Editing a nanobody against 60S ribosomal protein L38

The starting design was a 121-residue nanobody (VHH) that sat with its CDR2 and CDR3 against two helices and an adjoining loop of 60S ribosomal protein L38 from leotiomyceta. All structures and effects on binding described here were computed, and none was tested by experiment.

Target sequence: HKPKLCSYEIPPRNQNSPSISTSTQLPPQNTAKMPREVADIKKFIEICRRKDASSARIKKNKKSNQVKFKVRCQKNLYTLILKDAEKAEKLKQSLPPSLTVTEVSKSDKKSKSS

Starting nanobody: EVQLVESGGRLVRTGGSLRLSCAASGFTRSIGMNGWFRQAPGKEREVVAAIDNFYGIAWHADFVKGRFTISRDNAKNTVYLQMNSLKPEDTAVYYCAARIRGGSSLEFGYWGQGTQVTVSS

This is the structural model for those sequences.
Amino acid sequence: HKPKLCSYEIPPRNQNSPSISTSTQLPPQNTAKMPREVADIKKFIEICRRKDASSARIKKNKKSNQVKFKVRCQKNLYTLILKDAEKAEKLKQSLPPSLTVTEVSKSDKKSKSS
Amino acid sequence: EVQLVESGGRLVRTGGSLRLSCAASGFTRSIGMNGWFRQAPGKEREVVAAIDNFYGIAWHADFVKGRFTISRDNAKNTVYLQMNSLKPEDTAVYYCAARIRGGSSLEFGYWGQGTQVTVSS
Repeated sequence: HKPKLCSYEIPPRNQNSPSISTSTQLPPQNTAKMPREVADIKKFIEICRRKDASSARIKKNKKSNQVKFKVRCQKNLYTLILKDAEKAEKLKQSLPPSLTVTEVSKSDKKSKSS
Repeated sequence: EVQLVESGGRLVRTGGSLRLSCAASGFTRSIGMNGWFRQAPGKEREVVAAIDNFYGIAWHADFVKGRFTISRDNAKNTVYLQMNSLKPEDTAVYYCAARIRGGSSLEFGYWGQGTQVTVSS
């Protein structure tokens, strides 16, 4: 970051761009990598339709009967959690044809058998 | 078992419009998604649009952006592709396809025989 009040030395022509006296040089935008939970099935499907969506994972939790859908996009991982198995099957079948879909078992932590 | 029959393909001028139909028969309740694909000579078959049988949400490939619209009439078990602003590049055989619910594979397993669309200058 350049503390730039001082490059003021010769602004090209001072063209009425308000030379920002550093009002807020730190826009709050530092968490672009956090997972994003999506509450609406239709919005989740729309995210899956994006060009940068590459794959989806479906994980069923036996204890809670939750089915978690995750779609990987270039910058973000979007998550939808459903507790209704019928809705989960419908959503699975509604995933767009451009997506590679993998169903993941909860014991996929079989990696613990390494 | 599901059978799919396309219709509506014909010769049209650049800028014209055309609506394709796909009539489904057999175990149509097993269909989870319908799709339209196309194949131009010497090119691989590519997906054009799809619509799911549960939420009615349509997907369209970027290359048809805003020009093509998939829709479905559940009472008639028929899927449509409305094609507007047609270009010579849209010339291809168009296929209707179906994805069956309940399987772990999300590939389209049922296909029609195709209908020819030709867009002339």

Numbering is sequential along each chain and follows no antibody scheme. In CDR2, binder Y55 lay between the helices, against target I41, I45, K90 and S94, while the backbone of binder A58 hydrogen-bonded to target R49. Binder V47, A50, W59 and F108 surrounded target P97 in the loop. In CDR3, binder R99 hydrogen-bonded to the backbone of target Q93 and L95, and binder L106 rested on target K92 and V101. Framework residue D62 formed a salt bridge with target K51.

Every edit below was made in the binder, on the best design up to that point, called the current lead.

1. G32A+R101S+G102Y. G32 in CDR1 had grazed target Q93, R101 had packed against it, and the G102 backbone had hydrogen-bonded to target E89. The variant came out ahead in the prediction and became the current lead. A32 now packed on target Q93 and Y102 on target E89, although S101 made little contact and binder R99 lost its bond to target L95. Replacing two glycines may have added useful surface and stiffened the loops, but no single edit could take the credit.

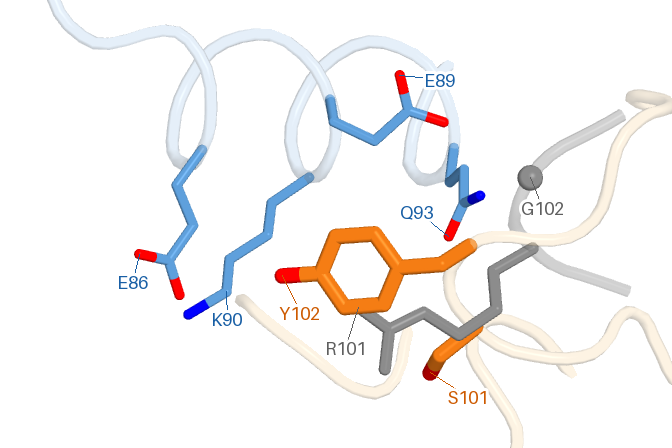
G102Y and R101S beside target E86, E89, K90 and Q93, with old side chains in gray, new ones in orange and target residues in blue. In every panel, a dashed line is a polar contact in that particular model; the description keeps to bonds found in a majority of the models.

2. Y55F+A58P+L106T. Y55 had touched target I41, I45 and S94, the A58 backbone had bonded to target R49, and L106 had covered target K92, Q93 and V101. The combination was predicted to be neutral and was not kept. F55 and P58 preserved the old contacts, while T106 reached only target K92. Target R49 gained a salt bridge with binder D52 and a hydrogen bond with the backbone of binder I57, so gains and losses may have cancelled.

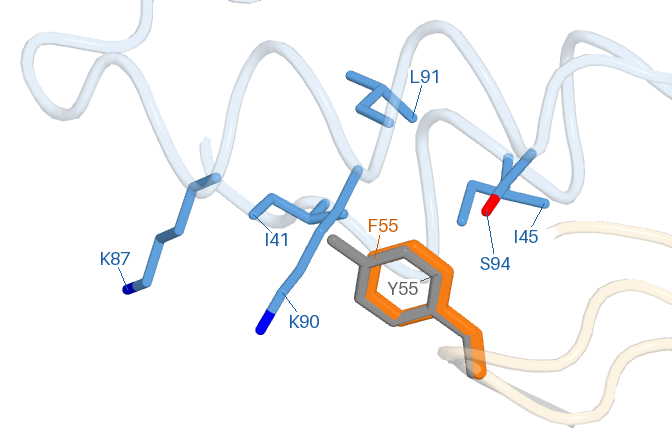
Y55F among target I41, I45, K90, L91 and S94.

3. F54Y+Y102F+L106F. F54 had leaned on target K90, Y102 on target E89, and L106 on target K92, Q93 and V101. This set came out behind in the prediction. The pose shifted, and F102 left target E89 and only brushed Q93. Y54 stayed on target K90, and F106 on target K92 and V101. Losing the packing at position 102 was one plausible cost, and extra bulk at 106 another.

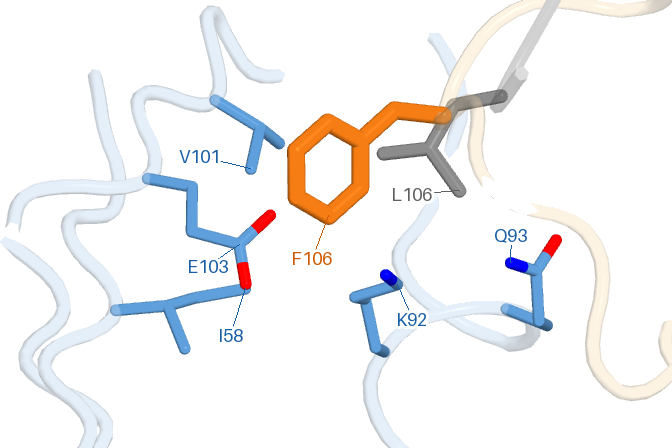
L106F with target I58, K92, Q93, V101 and E103.

4. G103A. This CDR3 glycine had made only glancing contact with target E89 and Q93. The prediction put the variant level with the current lead, so glycine stayed. The alanine merely skimmed target Q93, suggesting that its methyl group had little to pack against.

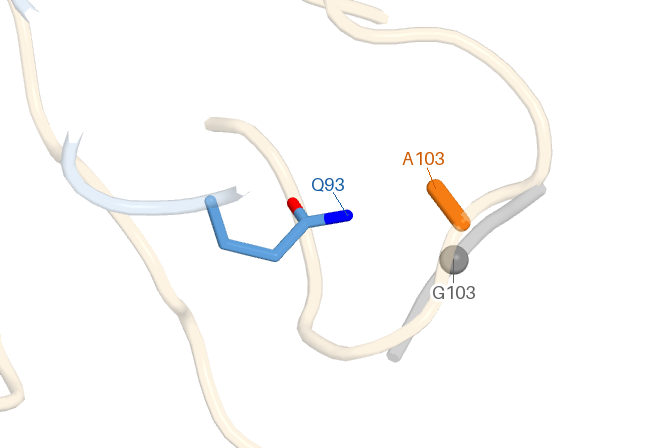
G103A near target Q93.

5. S101L. The serine introduced in trial 1 had scarcely reached target Q93. Leucine was predicted to be beneficial and joined the current lead. In a shifted pose, L101 packed against target E89 and K90. Binder R99 regained its bond to target L95 and the binder Y102 backbone bonded to target E89, while binder D52 lost its hydrogen bond to target S94. Glutamate and lysine have nonpolar stems beneath their charged tips, and leucine probably covered these where serine was too short.

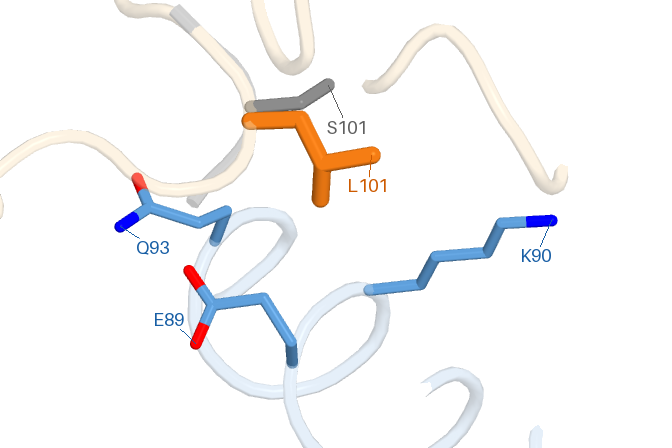
S101L beside target E89, K90 and Q93, with the old binder laid onto the new pose.

6. A50G+F54D+R99G. A50 had contacted target P97, F54 had contacted target K90, and R99 had hydrogen-bonded to the backbone of target Q93 and L95. Together the edits were predicted to be strongly deleterious. The variant could not be placed reliably on the target, so its contacts were unknown. Removing packing surface and backbone bonds at once probably outweighed any attraction between the new aspartate and target K90.

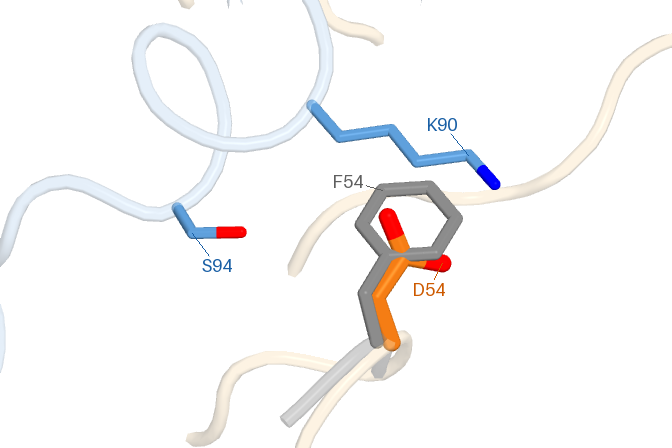
F54D near target K90 and S94, with the variant laid onto the earlier design's pose.

7. R99A+S105D+E107A. R99 had held the target backbone at Q93 and L95, S105 had brushed target Q93, and E107 had lacked a steady partner on the target. The variant came out far behind in the prediction, with no dependable pose. Loss of the arginine, shared with trial 6, was the leading suspect, although the other edits could have contributed.

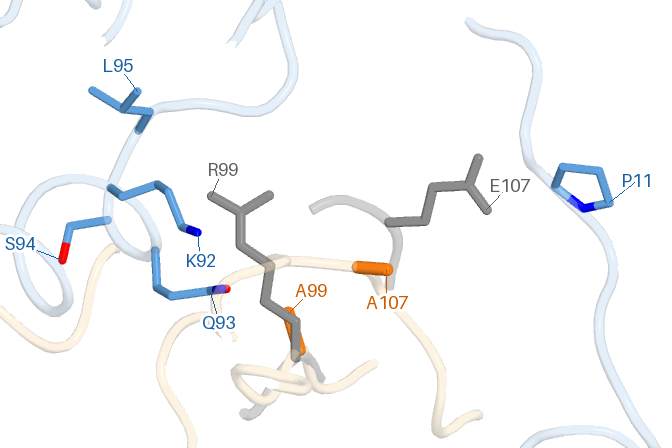
R99A and E107A near target K92, Q93, S94 and L95, with the variant overlaid on the earlier design's pose.

8. Y55F+A58D+G103Y. Y55 had packed against target I41, K42, I45 and S94, the A58 backbone had bonded to target R49, and G103 had grazed target E89 and Q93. The set was predicted to be deleterious. Yet D58 added a salt bridge to target R49, the Y103 backbone bonded to target Q93, and F55 traded target K42 for K90 and L91. Binder I57 also lost target K42, but the contacts offered no clear explanation.

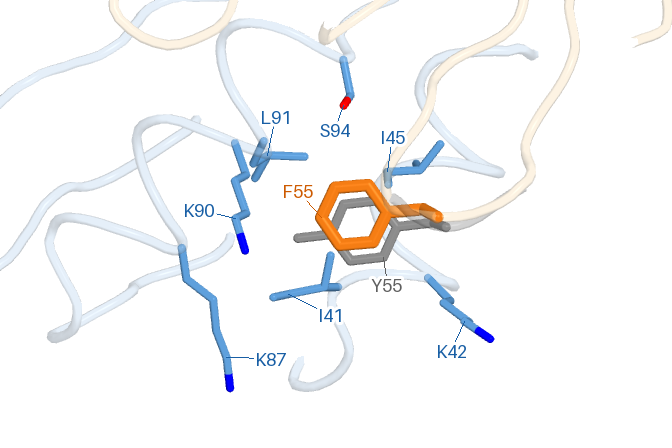
Y55F surrounded by target I41, K42, I45, K90, L91 and S94.

9. I57V+W59F+Y110W. I57 had touched target K42, I45, E46 and R49. W59 had spanned target R49, P96, P97 and S98, hydrogen-bonding to the serine, and Y110 had made no steady target contact. The predicted effect was neutral, and the current lead stood. V57 kept the same partners, F59 retained only packing on target P97 and S98, and W110 stayed out of the interface. Binder F108 now packed on target P97, perhaps compensating for the smaller ring at 59.

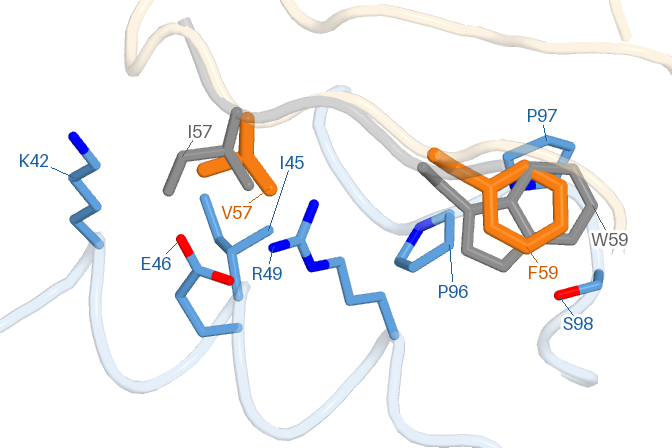
W59F and I57V with target K42, I45, E46, R49, P96, P97 and S98.

10. A58R+Y102R+L106Y. The A58 backbone had bonded to target R49, Y102 had engaged target E89 by packing and a backbone bond, and L106 had lain on target K92, Q93 and V101. In the prediction, this variant came out far behind. Both arginines kept the old contacts, and Y106 left target Q93 but reached target I58 and hydrogen-bonded to target E103. Binder Y55 lost target K42, and binder W59 lost target R49. Added positive charge may have suited this lysine- and arginine-rich surface poorly, though the contacts alone did not explain so large a drop.

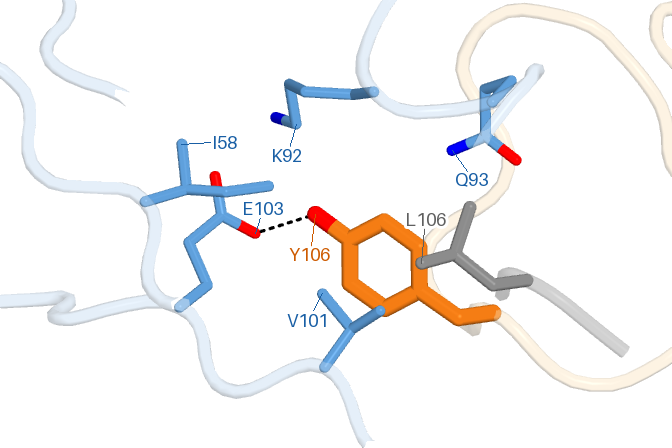
L106Y beside target I58, K92, Q93, V101 and E103.

11. Y55F. The tyrosine, changed by itself this time, had rested on target I41, K42, I45 and S94. Removing its hydroxyl was predicted to be deleterious. Phenylalanine touched the same residues, so the contacts did not reveal why. A polar tip may suit a site bordered by lysines. If so, this edit could have contributed to the result of trial 8 and been offset by its companions in trial 2.

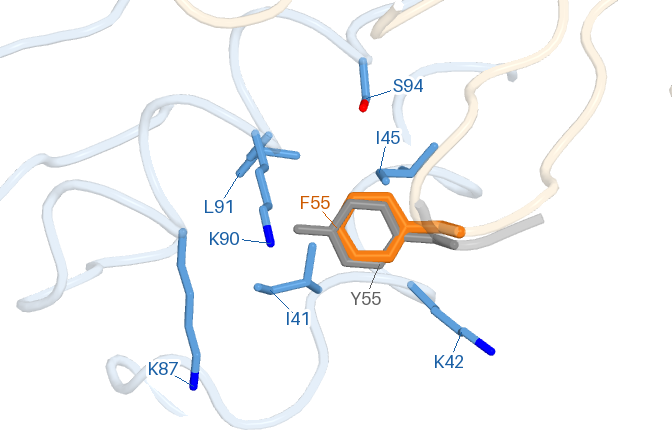
Y55F against target I41, K42, I45, K87, K90, L91 and S94.

12. R99W. The arginine had packed on target Q93 and hydrogen-bonded to the backbone of target Q93 and L95. This single edit was predicted to be strongly deleterious and left no trustworthy pose. Tryptophan is large but lacks arginine's flexible reach and multiple hydrogen-bond donors. Together with the glycine and alanine variants, it suggested that this position needed those donors and that bulk was no substitute.

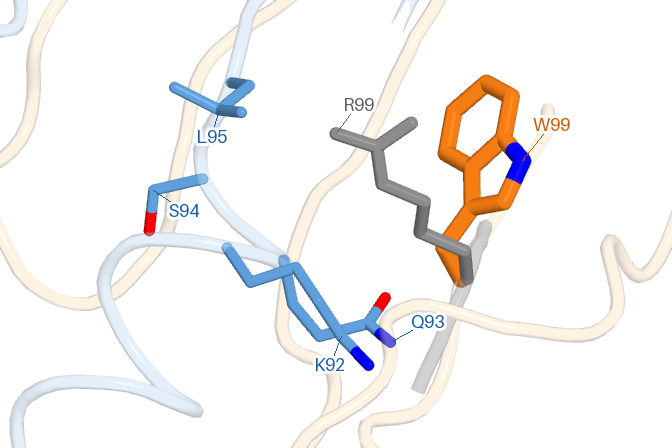
R99W near target K92, Q93, S94 and L95, with the variant laid onto the earlier design's pose.

13. S104Y+S105G+L106T. S104 had made no lasting target contact, S105 had skimmed target Q93, and L106 had packed on target K92, Q93 and V101. These edits came out ahead in the prediction and were all carried forward. The G105 backbone now hydrogen-bonded to target Q93, T106 kept target K92 and V101, and Y104 found no steady partner. Binder D62 lost its salt bridge to target K51. Glycine may have let the loop bend into the new bond, but its effect was not isolated.

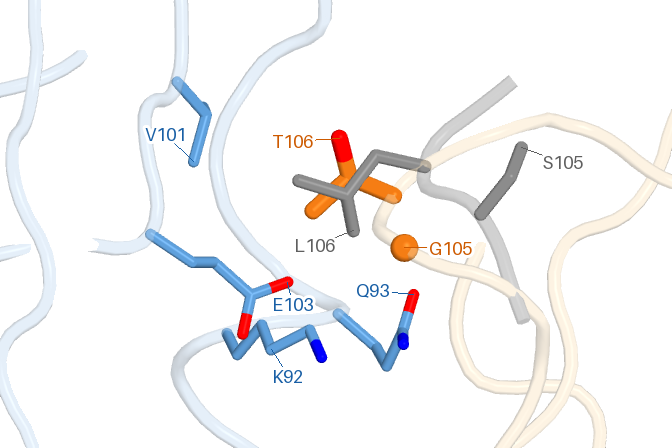
L106T and S105G with target K92, Q93, V101 and E103.

14. I57L+L101V+F108R. I57 had contacted target K42, I45 and R49, L101 had covered target E89 and K90, and F108 had lightly touched target P97. The variant came out far behind in the prediction, and its placement was too uncertain to read contacts from. Valine may have been too short to replace leucine, or arginine may have disturbed the nonpolar surroundings of target P97. A cost from I57L could not be excluded.

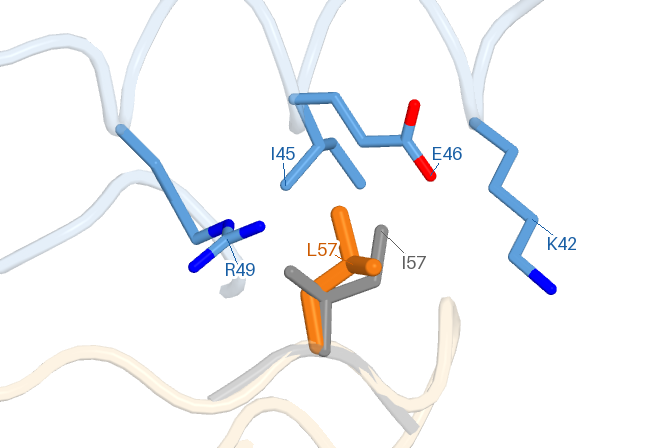
I57L near target K42, I45, E46 and R49, with the variant overlaid on the earlier design's pose.

15. I100V. The isoleucine had only just reached target Q93. Shortening it was predicted to be neutral, and the edit was not kept. Valine made the same marginal contact, so the missing methyl group probably did little at the interface.

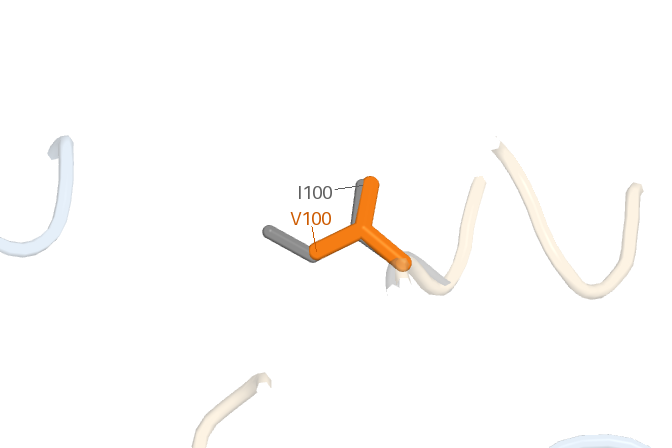
I100V with the old binder laid onto the new pose and no target residue close enough to draw.

16. I100N+Y102R+T106D. I100 had grazed target Q93, Y102 had packed on and bonded to target E89, and T106 had sat against target K92 and V101. The set was predicted to be strongly deleterious, and no reliable pose emerged. Although the new charges were opposite to those of target E89 and K92, each edit gave up nonpolar surface, which may have mattered more. Y102R had also appeared in trial 10, but never alone.

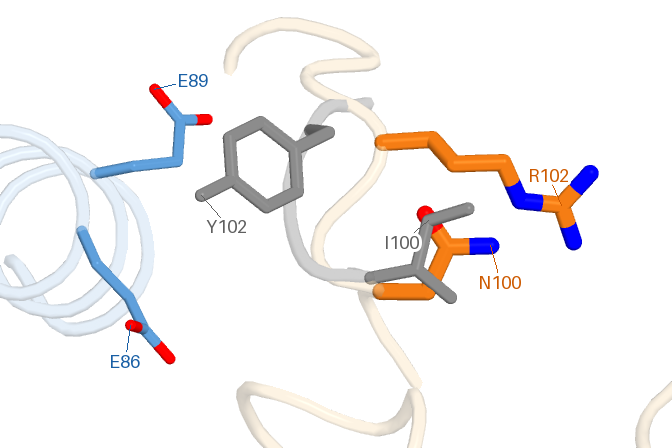
Y102R and I100N with target E86 and E89.

17. I57Y. The isoleucine had lain along target K42, I45 and R49. Tyrosine came out about even in the prediction, leaving the current lead unchanged. It kept those partners and added packing and a hydrogen bond with target E46, while the pose shifted and binder W59 lost target R49. The gain and loss may have balanced.

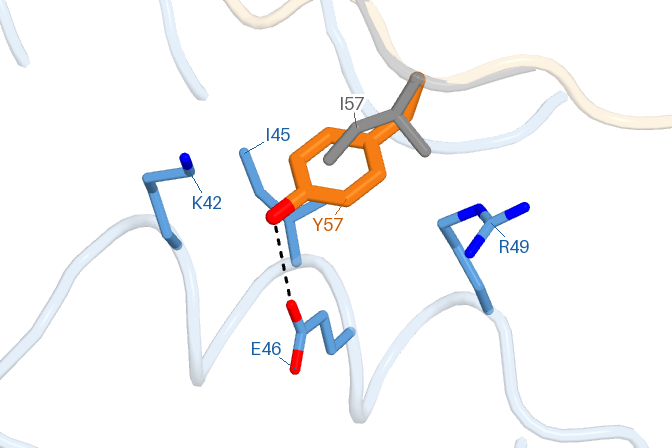
I57Y beside target K42, I45, E46 and R49, with the old binder laid onto the new pose.

18. Y102L+G105E+T106V. Y102 had engaged target E89, the G105 backbone had bonded to target Q93, and T106 had touched target K92 and V101. This combination came out behind in the prediction. The pose shifted, with L102 and V106 keeping the old contacts and binder D62 recovering its salt bridge to target K51. E105, however, lost the backbone bond, which fitted the idea that glycine helped shape this turn without proving it.

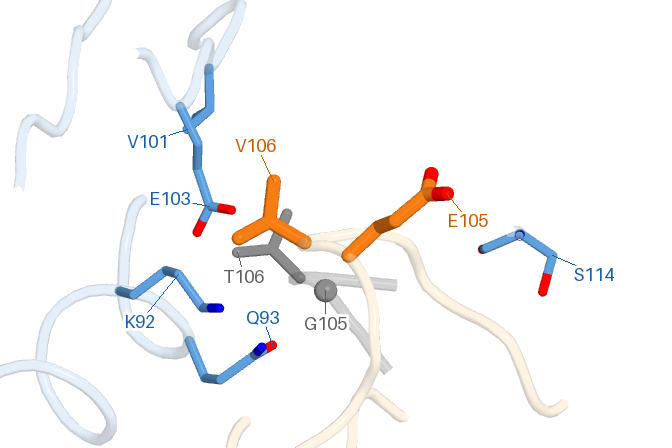
T106V and G105E near target K92, Q93, V101 and E103.

The best design overall was the one from trial 13, built from the edits of trials 1, 5 and 13. It differed from the start by G32A+R101L+G102Y+S104Y+S105G+L106T and came out far ahead of it in the prediction, with a confidently modeled interface.

Final nanobody: EVQLVESGGRLVRTGGSLRLSCAASGFTRSIAMNGWFRQAPGKEREVVAAIDNFYGIAWHADFVKGRFTISRDNAKNTVYLQMNSLKPEDTAVYYCAARILYGYGTEFGYWGQGTQVTVSS

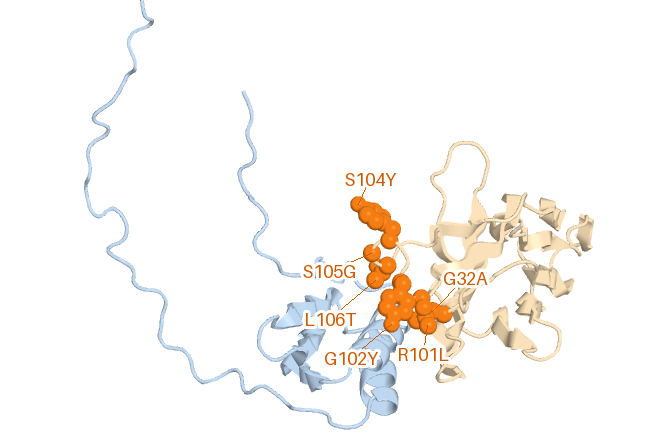
The whole final complex, with the target in pale blue, the binder in pale orange and the side chains that differ from the start as orange spheres.

Against this target, the predictions favored a binder anchored by R99, whose side chain hydrogen-bonded to the backbone of target Q93 and L95. They also favored leucine at binder 101, lying on target E89 and K90, and tyrosine over phenylalanine at binder 55, against target I41, I45 and S94. Single edits supported each of these preferences.

Combined edits gave less direct support for binder A32 against target Q93, binder Y102 against target E89, a flexible glycine at binder 105, and a moderately sized, uncharged threonine or leucine at binder 106 against target K92 and V101. The best design also kept binder F54 on target K90 and binder V47, A50 and W59 around target P97. There was some latitude, since binder 57 tolerated valine or tyrosine, 59 phenylalanine, 100 valine and 103 alanine.

Above all, the predictions argued against replacing binder R99. They also disfavored combinations that put an aromatic ring at binder 106 or a new charge at binder 54, 58, 102, 105, 106 or 108. Added salt bridges were no guarantee of a predicted gain, and on this highly charged surface the favored designs relied on uncharged packing and hydrogen bonds involving the backbone.